Tuning a minibinder against a bacterial four-helix bundle

The target is a bacterial four-helix bundle protein, or possibly one domain of it. Its binding site is a helical surface where two phenylalanines and several small residues form a nonpolar patch, bordered by polar and charged side chains.

Target sequence: MDYRPIPDRTFEFAVRITKLCSHLDQQPGTPRLLANQLFRSGTSIGANIAESGSAESDRDFISKQSIALKEAKETRYCLRLLIQSEMIPETKVSSLLDECEQLIKIISKSILTAKRKLK

Starting binder, 91 residues: SPSPEEILEEVKLILNRPLDTPAFKEVLKGGMHDLKEKEEYVKQQIALLKMLKKAIEKSGNKSEEAKEILKKIEKYIKILEKILKEVEAKQ

Predicted starting complex, target first:
């Protein structure tokens, strides 16, 4: 079980995404083109989680967490695309995709809990 | 847990990628004509830079290199926040 606080997990996820992007940059064609989208969405998860820690209100917290969730789902799409297109070996990406799936679940639950507290 | 030195190297890895892009350089020079695109891009960069700043601060890294990277991050945040205010005022 990973017990790290979500800001630490999302920062480490951003590091892993950036390293994958650097690897993709070395390949010609489509893999390199996907790296820019992957970098943007993958690092934005942690950036928005960090911003939610300084939220001005419960509504602001939900807004920032919701952006992080959207970016996590975009990241999952990009990772699945890399696997399904066989641009990179699945073994190189599978643990990163698993972490992305876990982050989606955690952020989704965090939003749901925060929405319930508003009522 | 990563060491303070490892955290700084990870921050540098993430930081260096956007700084080299044409989009970042164009925005700093007052470019990018689509105001909605510019606003979204600038907000995203500010959020990223703030995350990197928090990571260094949390690490406890007090080295001269960490101080220099923090100064650089803070400078870009200030510039981007000014640009964001200008873009928001035009909409």
């Amino acid at each position: 079980m990973d017990y790290r606080p979500i800001p630490d997990r999302t920062f480490e996820f951003a590091v892993r995404i950036t390293k994958l992007c650097s690897h993709l940059d070395q390949q010609p064609g489509t893999p390199r083109l996907l790296a820019n989208q992957l970098f943007r969405s993958g690092t934005s998860i942690g950036a928005n989680i960090a911003e939610s820690g300084s939220a001005e209100s419960d509504r602001d917290f939900i807004s920032k967490q919701s952006i992080a969730l959207k970016e996590a789902k975009e990241t999952r799409y990009c990772l699945r695309l890399l696997i399904q297109s066989e641009m990179i070996p699945e073994t190189k990406v599978s643990s990163l995709l698993d972490e992305c799936e876990q982050l989606i679940k955690i952020i989704s639950k965090s939003i749901l809990t925060a929405k319930r507290k508003l009522k | 847990s990563p060491s303070p030195e490892e955290i700084l190297e990870e921050v540098k890895l993430i930081l260096n990628r956007p700084l080299d892009t044409p989009a970042f350089k164009e925005v700093l020079k007052g470019g990018m004509h689509d105001l909605k695109e510019k606003e979204e891009y600038v907000k995203q960069q500010i959020a990223l830079l703030k995350m990197l700043k928090k990571a260094i601060e949390k690490s406890g890294n007090k080295s001269e290199e960490a101080k220099e990277i923090l100064k650089k991050i803070e400078k870009y945040i200030k510039i981007l926040e000014k640009i964001l205010k200008e873009v928001e005022a035009k909409q």

Every structure and binding effect here is computed rather than measured, so read each as a prediction.

The starting binder meets the site with two helices. From helix 1, I14 lies against target F11, A14, V15, T18 and F39, while R17 forms a salt bridge with target D25. From helix 3, M51 covers target F11, G46, A47 and A50, and K58 pairs with target D8. Each variant makes one edit to the current lead, meaning the best design so far, and is compared with it.

The first edit is K50H, and the result is predicted to bind about as tightly as the starting design. On helix 3, the lysine only grazes target E51, and the histidine does the same. There seems to be little interaction to lose, and K50 stays.

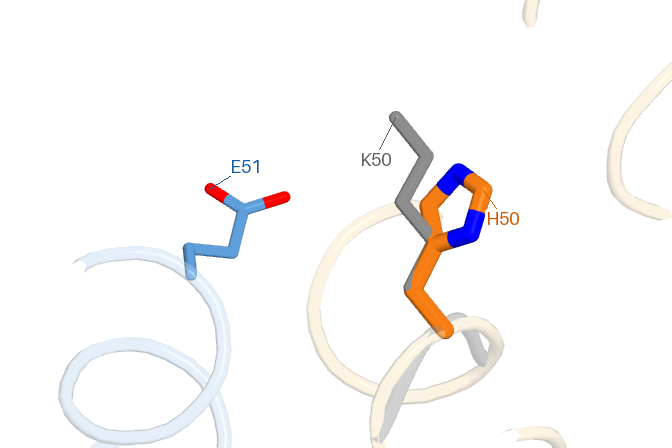
Binder edit K50H beside target E51, with the old side chain in gray, the new one in orange and target residues in blue. The close-ups each come from a single predicted structure, whose polar contacts are dashed; only those that persist from model to model count as bonds in the text.

If D20K is introduced, predicted binding improves. Neither residue at this helix 1 position holds a steady contact with the target, although binder K54 gains a salt bridge to target E51 elsewhere. Reversing the charge may act indirectly, but the local contacts do not explain the gain. This variant becomes the current lead.

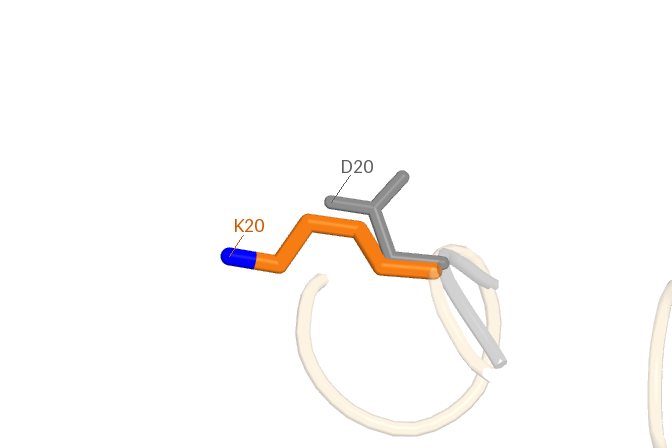
Binder edit D20K, with no target residue near enough to draw.

The expectation for M51A is that it weakens binding severely. The methionine reaches from helix 3 to target F11, G46, A47 and A50, whereas the alanine variant has no reliably modeled binding position. Those small target residues probably leave a hollow beside F11 that a long nonpolar side chain fills and a methyl group cannot. M51 is kept.

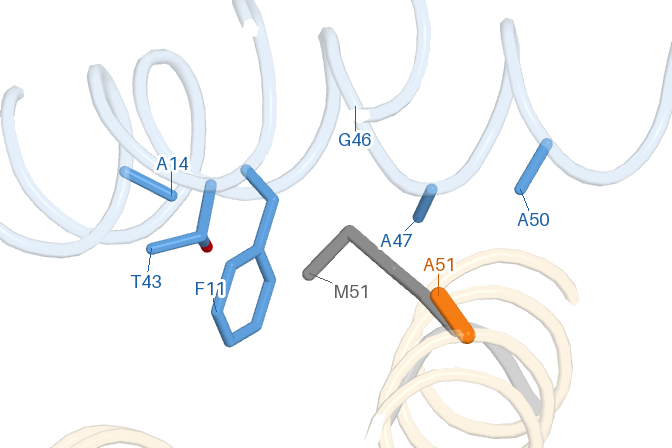
Binder edit M51A among target F11, A14, T43, G46, A47 and A50.

Incorporating L48W sharply reduces predicted affinity. The helix 3 leucine rests against target F39. Tryptophan keeps that contact and adds both packing and a hydrogen bond with target T43, so the contacts alone do not account for the loss. The large ring may strain the fit between the helices. The lead retains L48.

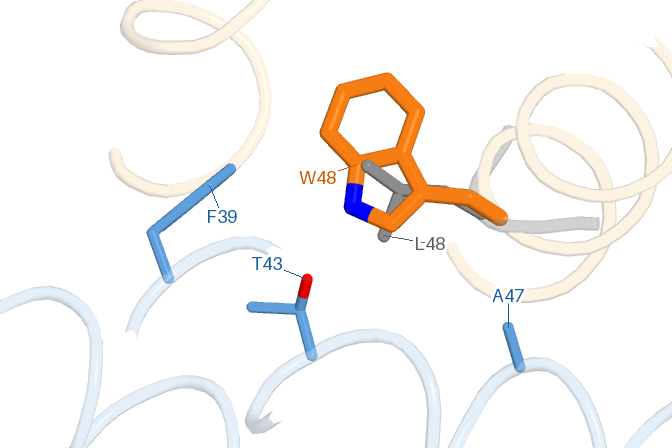
Binder edit L48W with target F39, T43 and A47.

The binder is next changed by K50L, with essentially no net effect on computed binding. Leucine settles against target E51, which lysine only brushes, but a nonpolar side chain presumably earns little beside a charged one. The edit is not carried forward.

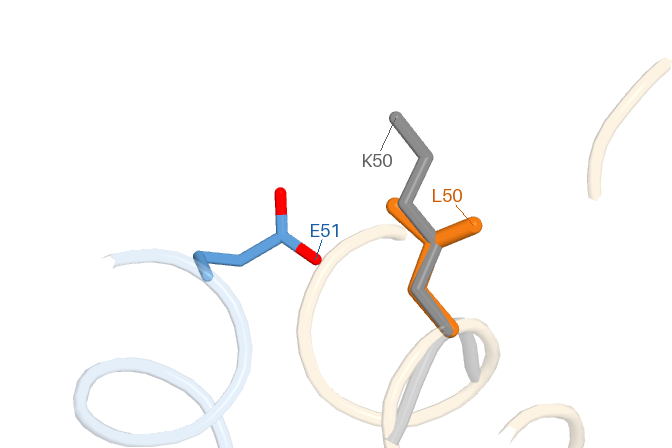
Binder edit K50L next to target E51.

The edit under evaluation is now L52Y, and it gives a far looser binder in the prediction. L52, on helix 3, makes only glancing contact with target F11, yet the tyrosine variant cannot be placed on the target with confidence. A plausible reading is that there is too little room for an aromatic ring. L52 stays.

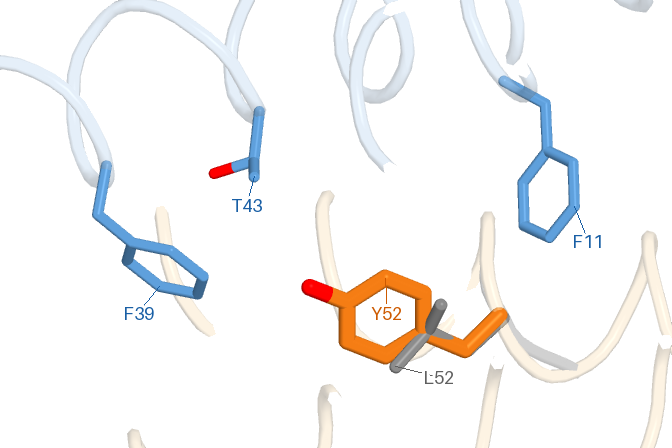
Binder edit L52Y laid onto the current lead's pose, with target F11, F39 and T43.

If L52F goes in instead, modeled binding is badly impaired. Phenylalanine loses leucine's light touch on target F11. Elsewhere, binder Q44 gains a hydrogen bond to target S44, binder A47 meets target E51 and binder L48 meets target A47, while binder K54 loses its salt bridge to target E51. These shifts suggest that helix 3 sits differently, and that the trouble with tyrosine lies in its ring more than its hydroxyl. The lead is unchanged.

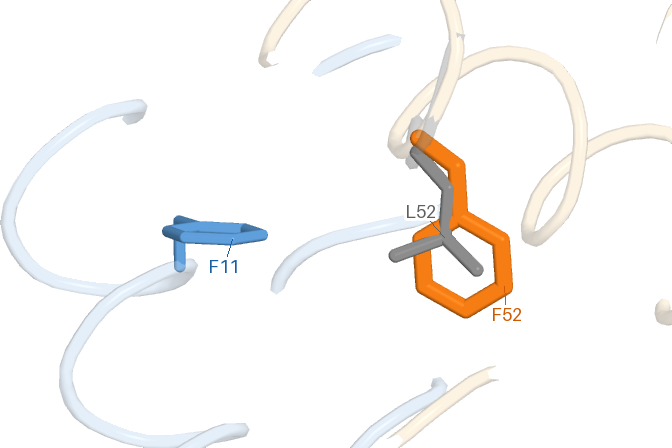
Binder edit L52F near target F11.

The prediction for A47E is that it greatly weakens binding. This helix 3 alanine sits just within reach of target A47 and E51, and with glutamate no dependable complex emerges. The longer, negative side chain probably crowds the interface, repels target E51, or both. The binder keeps its alanine.

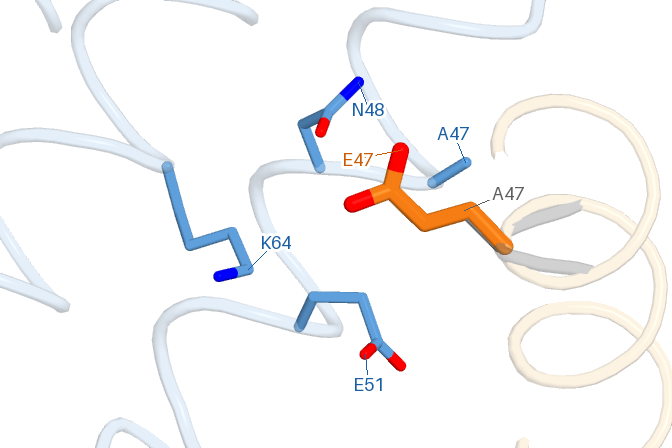
Binder edit A47E laid onto the current lead's pose, with target A47, N48, E51 and K64.

Incorporating L52A leaves expected affinity about where it is. The faint contact with target F11 disappears, binder Q44 gains a hydrogen bond to target S44, and binder I14 comes away from target F39. Position 52 thus appears to tolerate a smaller side chain much better than a larger one. With no clear gain, L52 remains.

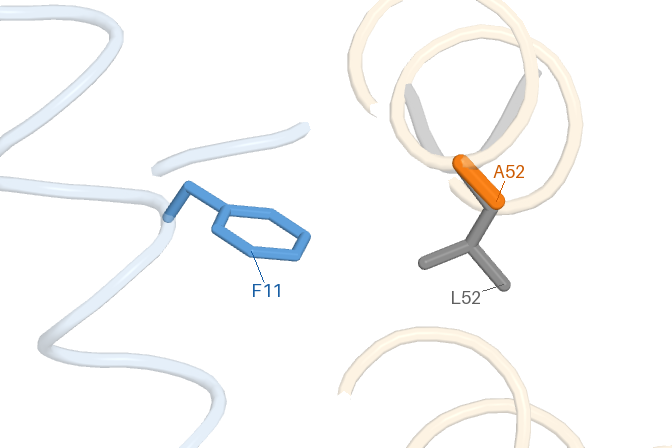
Binder edit L52A near target F11.

The next change is I14N, and what follows is a large drop in predicted binding. In the current lead, this helix 1 isoleucine nestles among target F11, A14, V15 and F39. With asparagine, the binder's placement becomes uncertain. An amide on this nonpolar patch would likely give up its hydrogen bonds to water with little to replace them. I14 is retained.

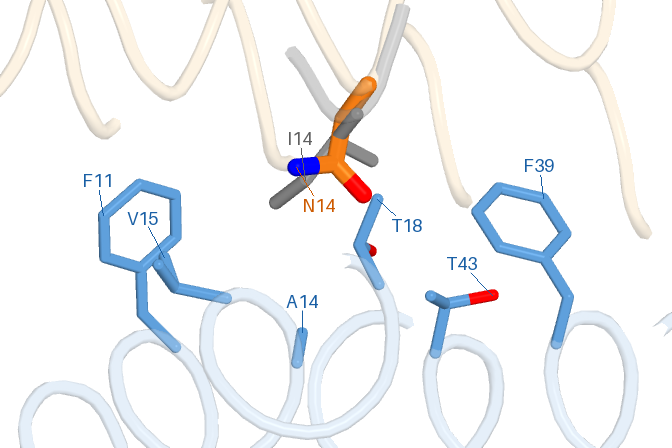
Binder edit I14N laid onto the current lead's pose, with target F11, A14, V15, T18, F39 and T43.

With P2K, the resulting binder is predicted to hold the target more tightly than the current lead does. The proline, in the binder's N-terminal loop, scarcely reaches target E12, while lysine forms a salt bridge with it. That pairing plausibly explains the gain, even though the bridge between binder K54 and target E51 is lost. P2K joins D20K in the lead.

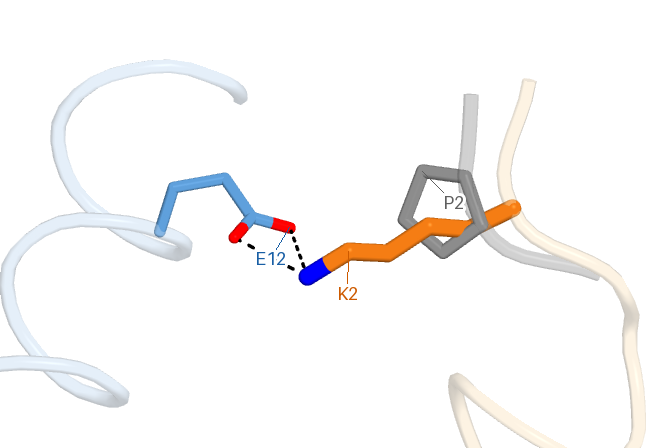
Binder edit P2K beside target E12.

If K50N is introduced, computed binding hardly changes. Asparagine, like lysine, only skims target E51. Histidine, leucine and asparagine all fare about as well as lysine, which suggests that this side chain contributes little. K50 stays.

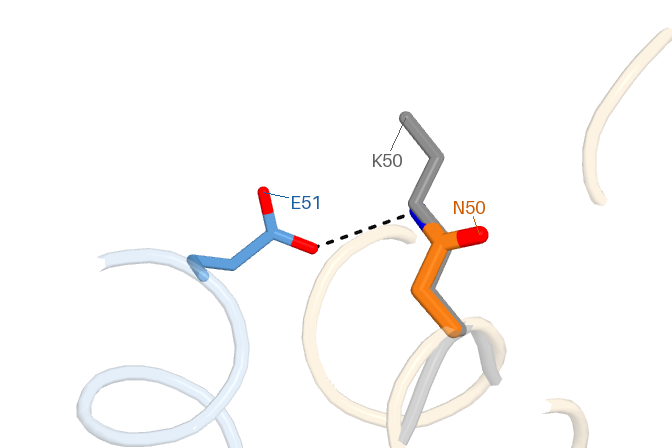
Binder edit K50N beside target E51.

P18L is expected to strengthen binding. Both proline and leucine lie against target F39 from helix 1, but the surroundings change. Binder R17 now contacts target T18, and target R40 gains packing from binder Y41 and a hydrogen bond from binder Q44. Meanwhile, binder I14 loses contact with target F11, and binder K54 loses its hydrogen bond to the backbone of target A50. Proline cannot donate a helical backbone hydrogen bond, so replacing it may let the helix settle better. The edit is carried forward.

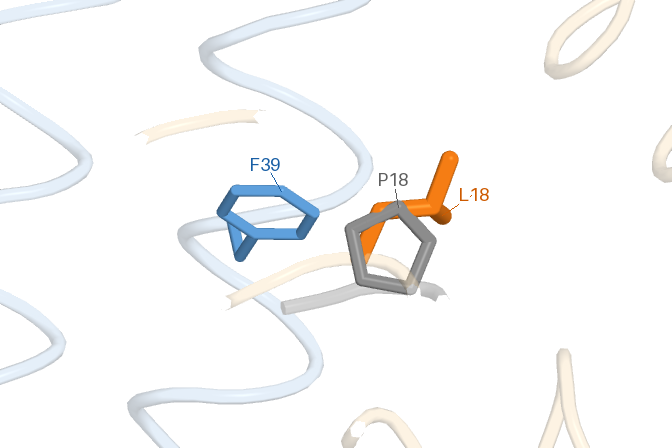
Binder edit P18L with target F39.

Incorporating P22T does not appreciably alter predicted affinity. This helix 2 proline has a marginal contact with target N36, and threonine has no lasting contact at all. The position appears peripheral, and the lead keeps P22.

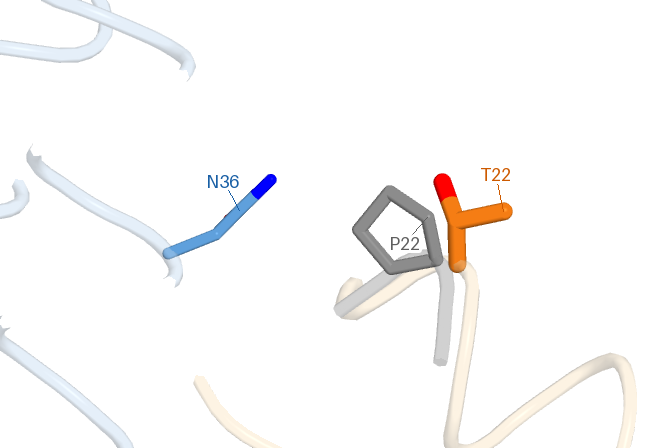
Binder edit P22T near target N36.

The binder is then changed by L18A, and modeled binding comes out about even. Alanine still rests on target F39, and binder I14 regains its contact with target F11. This supports the idea that the benefit at position 18 comes from removing proline more than from leucine's size. L18 stays in the lead.

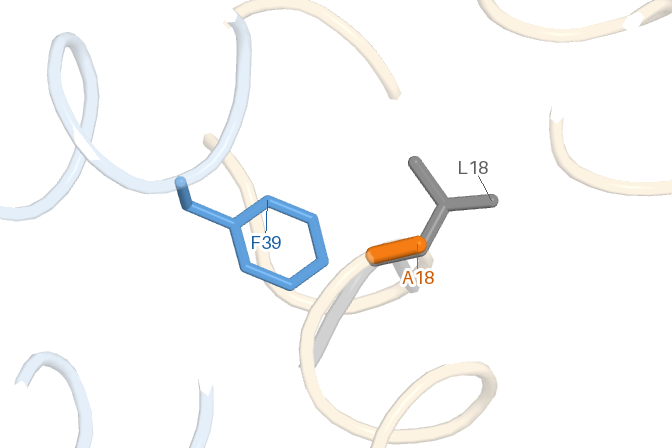
Binder edit L18A with target F39.

The edit E37K gives a binder predicted to be about as tight as the current lead. Neither glutamate nor lysine at this helix 3 position steadily touches the target, so the reversed charge apparently finds no partner. E37 is kept.

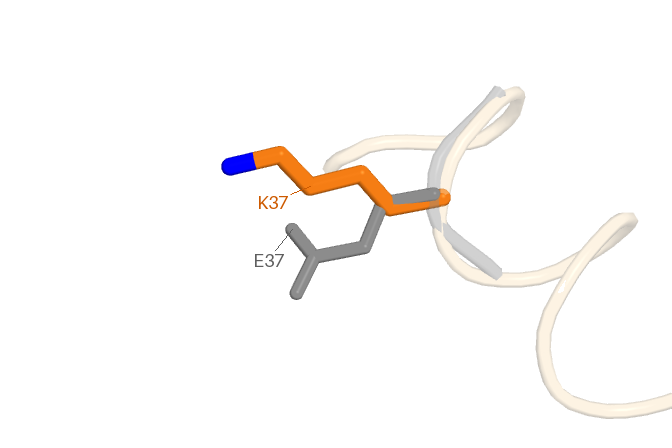
Binder edit E37K, with no target residue near enough to draw.

The best design overall is P2K/P18L/D20K, which has a confidently modeled interface and is predicted to bind far better than the start.

Its sequence: SKSPEEILEEVKLILNRLLKTPAFKEVLKGGMHDLKEKEEYVKQQIALLKMLKKAIEKSGNKSEEAKEILKKIEKYIKILEKILKEVEAKQ

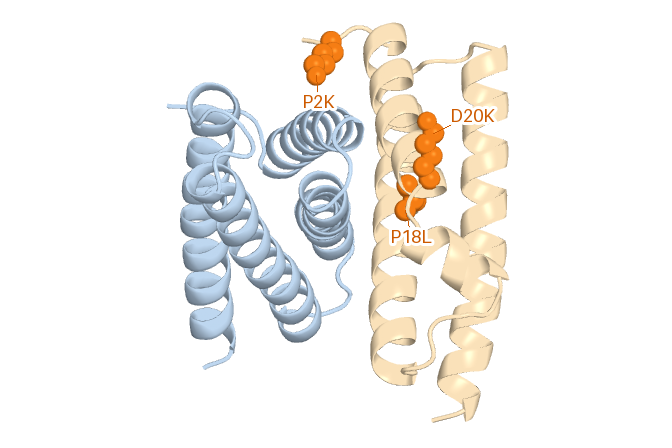
The whole final complex, with the target in pale blue, the binder in pale orange and side chains that differ from the start as orange spheres.

For this target, the predictions favor a nonpolar center, with binder I14 on the patch around target V15 and F39, and binder M51 over the small residues beside target F11. Around it they favor complementary charges. Lysine at binder position 2 pairs with target E12, and binder R17 and K58 pair with target D25 and D8, although no variant tests those two. They also prefer lysine to aspartate at binder position 20, for unclear reasons, and a helix-friendly leucine or alanine to proline at 18.

Binder positions 22, 37 and 50 look indifferent to the replacements tried. The changes to avoid, by these predictions, are a polar side chain at binder position 14, a very short one at 51, glutamate in place of the small alanine at 47, and bulky aromatic rings at 48 or 52.